A lone tryptophan marks this site on nuclear transport factor 2. It sits on a strand beside a helix that presents histidines, isoleucines and a serine. The binder is a nanobody, numbered sequentially along its chain rather than by an antibody scheme. Every structure and outcome here comes from computation, not from an assay.

Target sequence: MGDKPIWEHIGSSFIQHYYQLFDNDRTQLGAIYIDASCLTWEGQQFQGKAAIVEKLSSLPFQKIQHSIMAQDHQPTPDSCIISMAVGQLKVDEDPIMGFHQMFLLKNINDAWVCTNDMFRLALHNFG

Starting nanobody: QVQLQESGGGLVQAGGSLRLSCAASGNISLLYDLGWYRQAPGKEREFVAAIDLDGDAVYADSVKGRFTISRDNAKNTVYLQMNSLKPEDTAVYYCASLLFNYWGQGTQVTVSS

Computed backbone of the complex, before any changes:
Amino acid sequence: MGDKPIWEHIGSSFIQHYYQLFDNDRTQLGAIYIDASCLTWEGQQFQGKAAIVEKLSSLPFQKIQHSIMAQDHQPTPDSCIISMAVGQLKVDEDPIMGFHQMFLLKNINDAWVCTNDMFRLALHNFG
Amino acid sequence: QVQLQESGGGLVQAGGSLRLSCAASGNISLLYDLGWYRQAPGKEREFVAAIDLDGDAVYADSVKGRFTISRDNAKNTVYLQMNSLKPEDTAVYYCASLLFNYWGQGTQVTVSS
């Protein structure tokens, strides 16, 4: 306890916060992105905080719950953090689906923000 | 808006102890991680310790074994217990949020030899 590297702590805490915000009020996610951020959602790209939040807010469901089964974190040579989450999600009354999501975190003005974000459902790749 | 308010700073002799508190208020749903940074005169601000919602903590090497961070989620308050204080620990201590760049006003800790 207390001996893990700070970049692992930051990455893990970001994942906890991200999905808590996503599942409870994804309109608040704009605070973690910047104008330079890019999201790839199932192969489609969205550039900038405004486009990213618009995409996430427009997703066609009422309720979602993410369950994180595994996560991995790496520091980069330029002091960013790569964080990957693997888990399951439940959308409304639909069957549970697997997903993968990768984040690149950068410290800008003493805040950790997400500059790159890639999301995919896992079901399409294992069949 | 999130507000962070530090308390508990003061003057203490080397080898002594001090406990800092950081109370969070406002839109605390934007907080997931709180920590402490410090800045001595003429030096860059440096990381001290942080703790997440589950109580997992991380420390700078310079304070490991001497400082303990803890969290009371019912009170939205984070504590920094500082033991075996050294003159090098003299600084303004800031409570901060890692993701949203929220900072308290700071509390002075002065360790006299």

Each step makes one swap in the binder and compares it with the baseline, the best design so far.

## Step 1: V58D

The predicted binding call for V58D is a loss. In CDR2, Val58 rests against the target's His9, while the aspartate variant has no reliable pose. A charge may be costly where a nonpolar group covers the histidine ring. Valine stays.

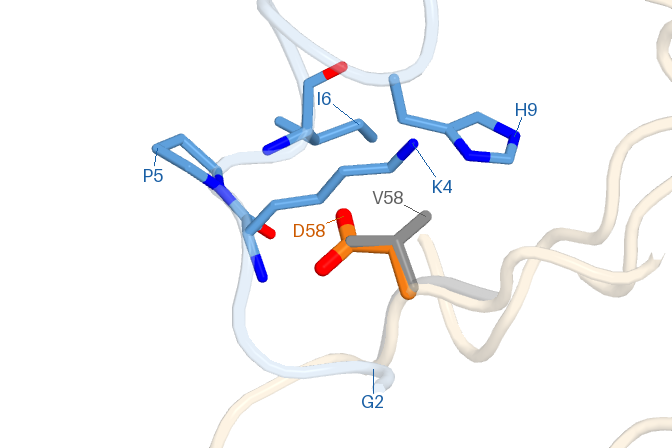
V58D laid onto the earlier pose, with the old side chain gray, the new one orange, and target residues including Lys4, Ile6 and His9 blue. These views use one predicted model apiece and draw its polar contacts as dashes; some don't hold up in repeat predictions, and the text doesn't count them.

## Step 2: L98Y

Swapped into the baseline, L98Y impairs predicted binding. Leu98 in CDR3 makes a backbone-to-backbone hydrogen bond with the target's Trp112, and the variant cannot be placed with confidence. Tyrosine has the same backbone groups, so its bulky ring is the likelier problem. Leucine is kept.

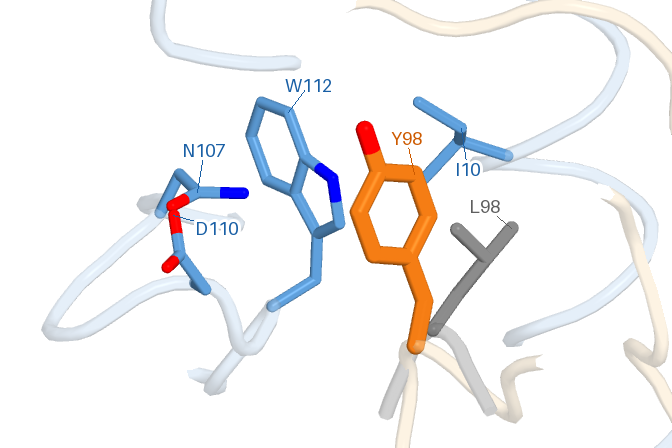
L98Y with target Ile10, Asn107, Asp110 and Trp112.

## Step 3: L30I

In predicted affinity, L30I is an improvement over the baseline. Leu30 in CDR1 hydrogen-bonds through its backbone to the target's His17, whereas isoleucine packs against that residue. Binder Leu98 also gains contact with target Ile10, while binder Phe100 and Trp103 leave target Ala31 and Asp110, respectively. Branching nearer the backbone may seat the loop better on the helix. L30I is carried forward.

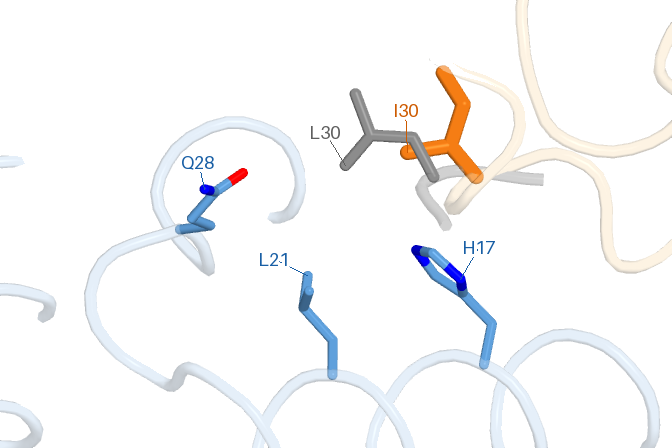
L30I with target His17, Leu21 and Gln28.

## Step 4: Y32F

Against the baseline, Y32F is computed to be far worse. Tyr32 in CDR1 lies against the target's His17 and Gln20, and with phenylalanine no dependable pose emerges. The swap removes only a hydroxyl, which suggests that these polar neighbours favor a ring with a polar tip. Tyrosine stays.

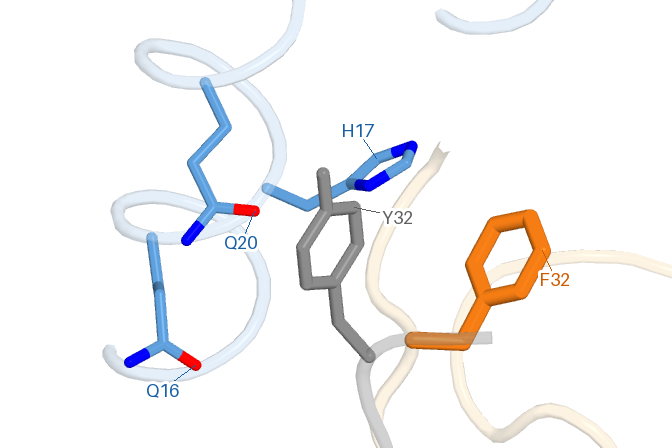
Y32F with target Gln16, His17 and Gln20.

## Step 5: L99V

The L99V variant is expected to bind far less tightly than the baseline. Leu99 in CDR3 contacts the target's Ser13 and Trp112 and pairs its backbone with that of Trp112. The variant's placement is uncertain. Valine is shorter and branches earlier, so it probably cannot fill the space between helix and strand. The swap is dropped.

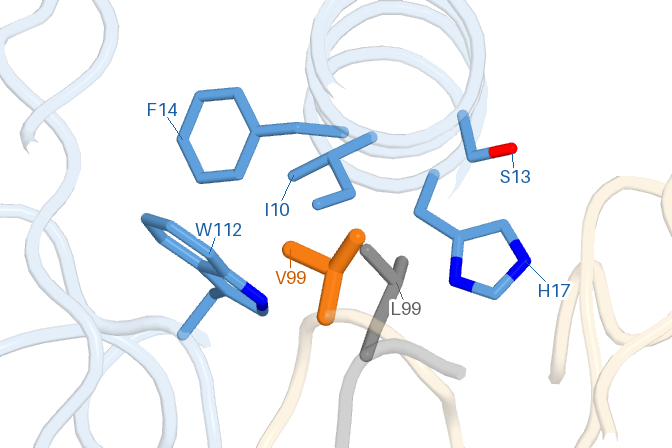
L99V with target Ile10, Ser13, Phe14, His17 and Trp112.

## Step 6: L53S

In the prediction, L53S appears to compromise binding. Leu53 in CDR2 makes a backbone hydrogen bond to the target's Gln16, and serine also bonds to Gln16. Elsewhere, binder Ala50 gains contact with target His9, but the binder loses Leu98's packing on target Ile10 and the hydrogen bonds from Asp33 to target Ser13 and from Asn101 to the target's Asn109 backbone. The cost seems to lie away from the swap itself. Leucine remains.

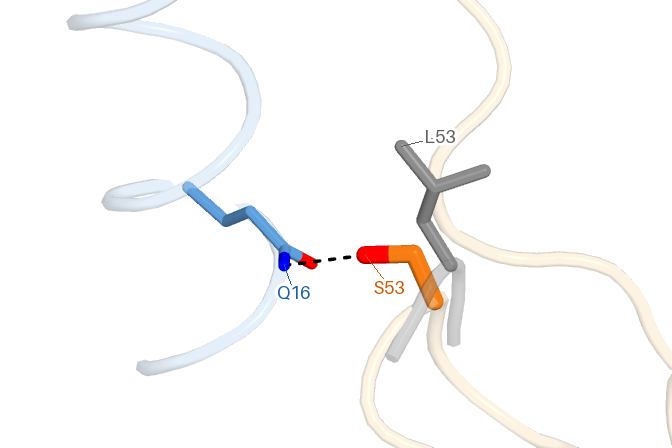
L53S with target Gln16.

## Step 7: I51L

The computed call for I51L is a large loss of binding. Ile51 in CDR2 only grazes the target's His9, and the leucine variant gives no trustworthy pose. So faint a contact does not explain the result, though isoleucine may help hold CDR2 in shape. The baseline is unchanged.

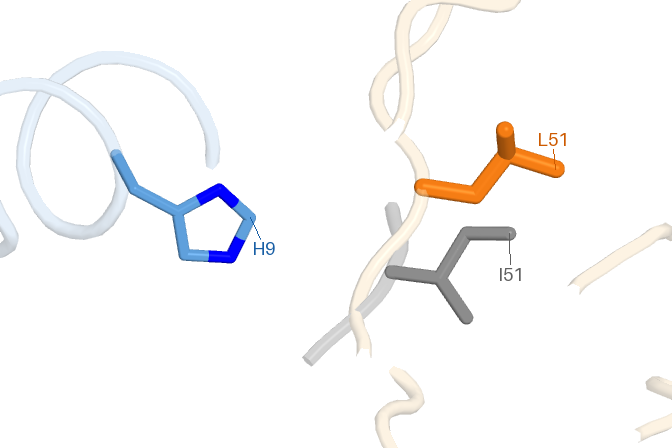
I51L with target His9.

## Step 8: F100Q

Placed in the baseline, F100Q leaves predicted binding about the same. Phe100 in CDR3 leans on the target's His17, while glutamine only brushes target His17 and Asp110. Binder Ala50 picks up target His9, binder Leu98 moves from target Ile10 to Ile6, and binder Asn101 loses its bond to the target's Asn109 backbone. The aromatic ring apparently brings little net benefit. With no gain, the swap is not adopted.

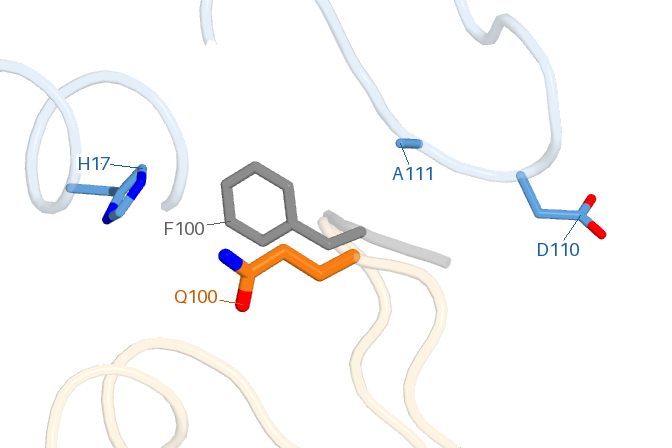
F100Q with target His17, Asp110 and Ala111.

## Step 9: D52G

Modelled affinity for D52G shows a steep decline from the baseline. Asp52 in CDR2 makes only glancing contact with the target's His9, Ser13 and Gln16, and the glycine variant has no clear pose. The contacts leave the cause open, but glycine both removes a charge and may loosen the loop. Aspartate stays.

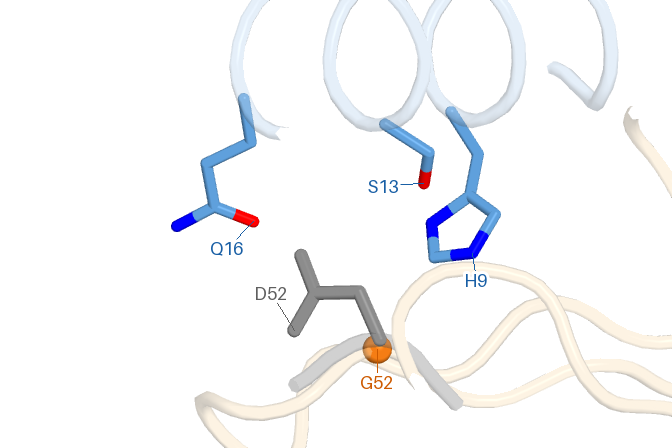
D52G with target His9, Ser13 and Gln16.

## Step 10: D56P

Compared with the baseline, D56P is predicted to be much worse. Asp56 in CDR2 scarcely reaches the target's His9, and the variant cannot be positioned reliably. Proline restricts the backbone and lacks an amide hydrogen, so a distorted turn is a plausible cause. The swap is discarded.

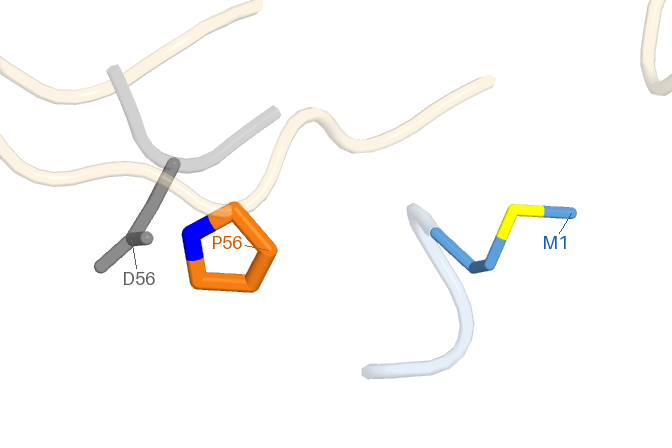
D56P laid onto the earlier pose, with target Met1.

## Step 11: F100G

The F100G variant is predicted to bind far more tightly than the baseline. Phe100's packing on the target's His17 disappears, and glycine just skims target Asp110 and Ala111. Elsewhere, binder Asp52 gains a salt bridge with target Lys4, binder Val58 reaches target Ile6, and binder Tyr32 trades target Gln20 for Gln16. Binder Asp54 loses its hydrogen bond to target Gln16, and binder Leu99 its packing on target Trp112.

Glutamine also removes the ring but brings no gain. The inference is that glycine's tiny size or backbone freedom lets the nanobody settle differently along the helix. F100G joins L30I in the baseline.

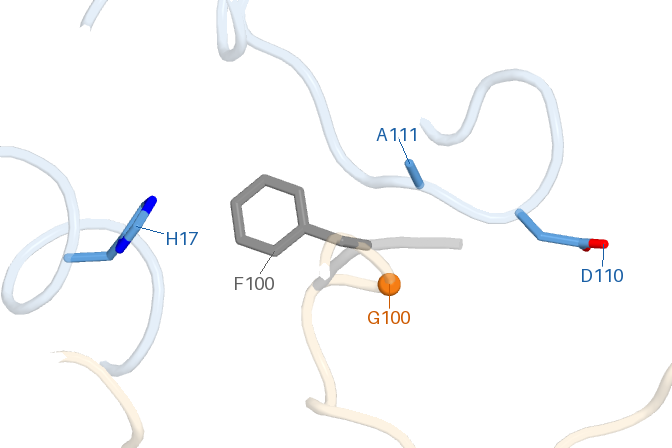
F100G with target His17, Asp110 and Ala111.

## Step 12: S29I

As modelled, S29I appears to be neutral. Serine and isoleucine at this CDR1 position both lie at the edge of contact with the target's Gln20. Binder Ile30 gains a backbone hydrogen bond to target His17, to no evident advantage. The added nonpolar surface probably finds little to cover. Serine is retained.

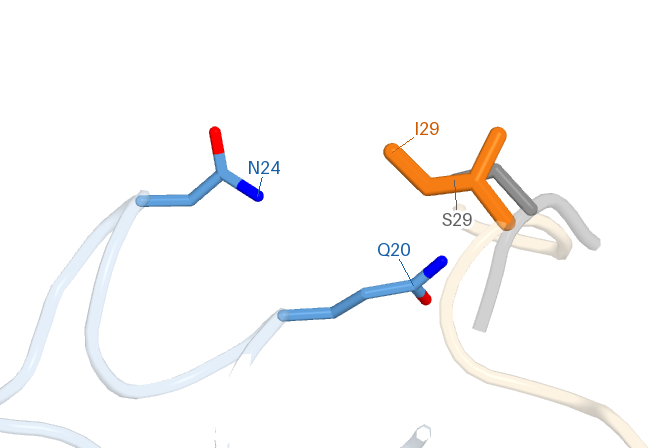
S29I with target Gln20 and Asn24.

## Step 13: V58R

For V58R, the predicted binding call is a heavy loss. Val58 now sits against the target's Ile6 and His9. Arginine keeps only Ile6, and the salt bridge from binder Asp52 to target Lys4 is lost, perhaps disturbed by the long, positive side chain. Since aspartate also fares worse here, the position seems to want a compact nonpolar group rather than either charge. Valine stays.

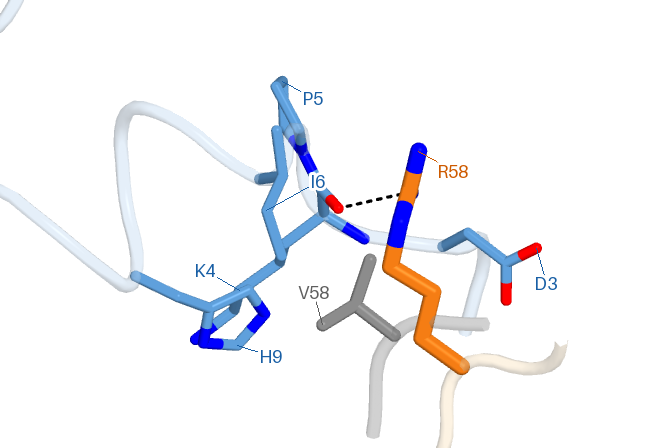
V58R with target Asp3, Lys4, Ile6 and His9.

## Step 14: D33N

Introduced into the baseline, D33N weakens computed binding. Asp33 in CDR1 hydrogen-bonds to the target's His9 and packs against its Ser13, while asparagine hydrogen-bonds to both. The shapes are nearly identical, so the carboxylate may simply be the better partner for histidine. An extra hydrogen bond need not make up for a lost charge. Aspartate is kept.

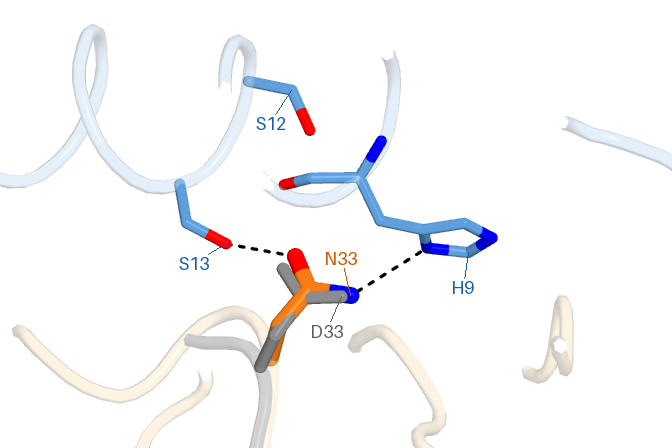
D33N with target His9, Ser12 and Ser13.

## Step 15: L98I

Expected affinity with L98I improves on the baseline. Leucine and isoleucine both lie against the target's His9 and Ile10, so the contacts do not account for the difference. Isoleucine may fit this patch more closely or steady the CDR3 backbone, without tyrosine's bulk. L98I is carried forward.

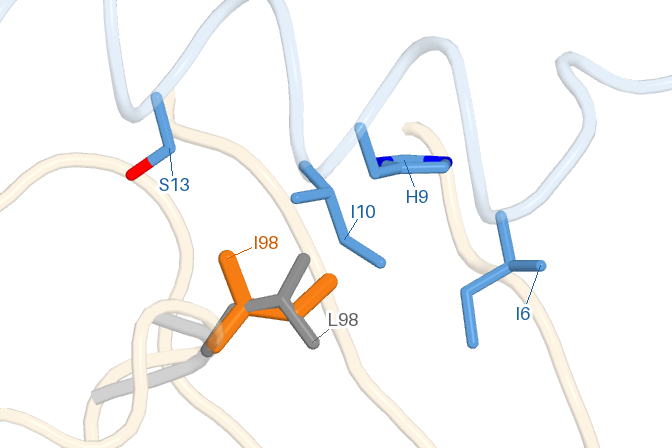
L98I with target Ile6, His9, Ile10 and Ser13.

## Step 16: I98S

Set against the baseline, I98S is modelled as far worse. Serine replaces packing on the target's His9 and Ile10 with a hydrogen bond to His9. Binder Leu99 also loses target Ile10, and binder Asp52 loses target His9. Binder Ala50 gains that histidine, and binder Asp33 switches from packing to hydrogen bonding at target Ser13. Polar bonds seem a poor substitute for covering the target's Ile10. Isoleucine remains.

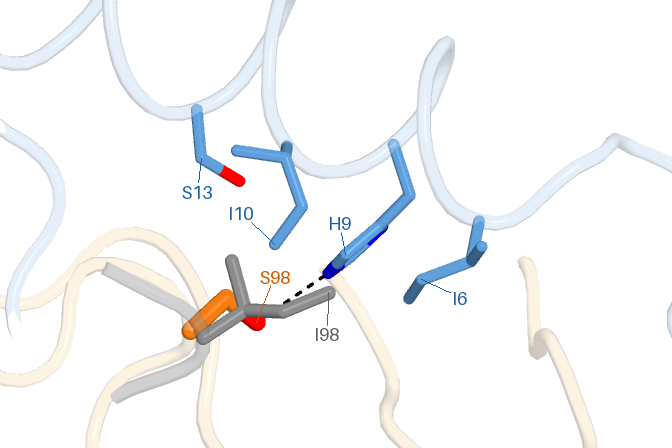
I98S with target Ile6, His9, Ile10 and Ser13.

## Step 17: L99E

The L99E variant is expected to bind much less tightly than the baseline. Leu99 now nestles among the target's Ile10, Ser13, Phe14 and His17. Glutamate keeps Ser13, Phe14 and the backbone bond with target Trp112, and adds a hydrogen bond to Ser13, but gives up Ile10 and His17. New contacts with target His17 from binder Ile30, Asn101 and Tyr102 do not compensate. Burying a charge here is probably costly, and together with valine's result this points to a need for both reach and nonpolar character. Leucine stays.

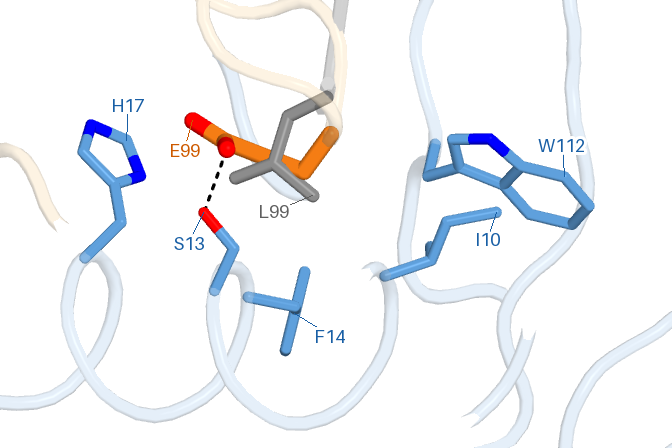
L99E with target Ile10, Ser13, Phe14, His17 and Trp112.

## What the target wants

The best design is L30I+L98I+F100G. It is predicted to bind far better than the start, and its interface is modelled with confidence.

Final nanobody: QVQLQESGGGLVQAGGSLRLSCAASGNISILYDLGWYRQAPGKEREFVAAIDLDGDAVYADSVKGRFTISRDNAKNTVYLQMNSLKPEDTAVYYCASILGNYWGQGTQVTVSS

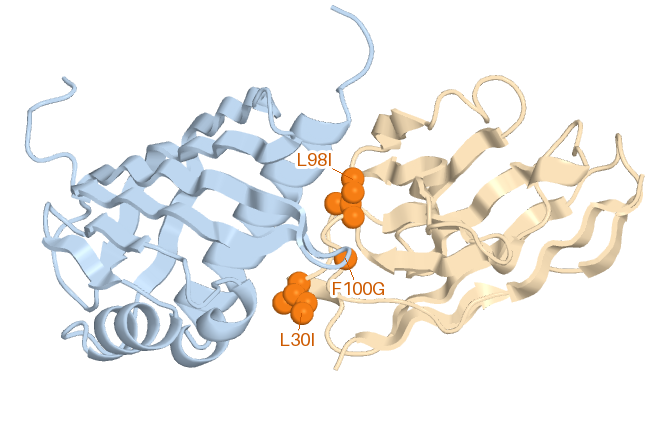
The final complex, with the target pale blue, the binder pale orange and the side chains that differ from the start as orange spheres.

The predictions favor a nonpolar core supplied by CDR3. Binder Ile98 covers target His9 and Ile10, while binder Leu99 reaches Ile10, Ser13, Phe14 and His17 on the target helix and pairs its backbone with target Trp112. Next to them, glycine is preferred at binder position 100, and binder Asn101 hydrogen-bonds to target His17.

Around this core, the predictions favor aspartate at binder positions 33 and 52, facing target His9 and Lys4, and tyrosine at 32, against target Ser13 and Gln16. Compact, nonpolar valine suits binder position 58, where it shares target Ile6 with framework Phe47, and isoleucine does better than leucine at 30.

They disfavor a charge at binder position 58, a shorter or acidic side chain at 99, and either a bulky aromatic or a small polar one at 98. They also argue for keeping Ile51, Leu53 and Asp56 in CDR2, a loop where even residues with little direct contact prove sensitive to the swaps tried.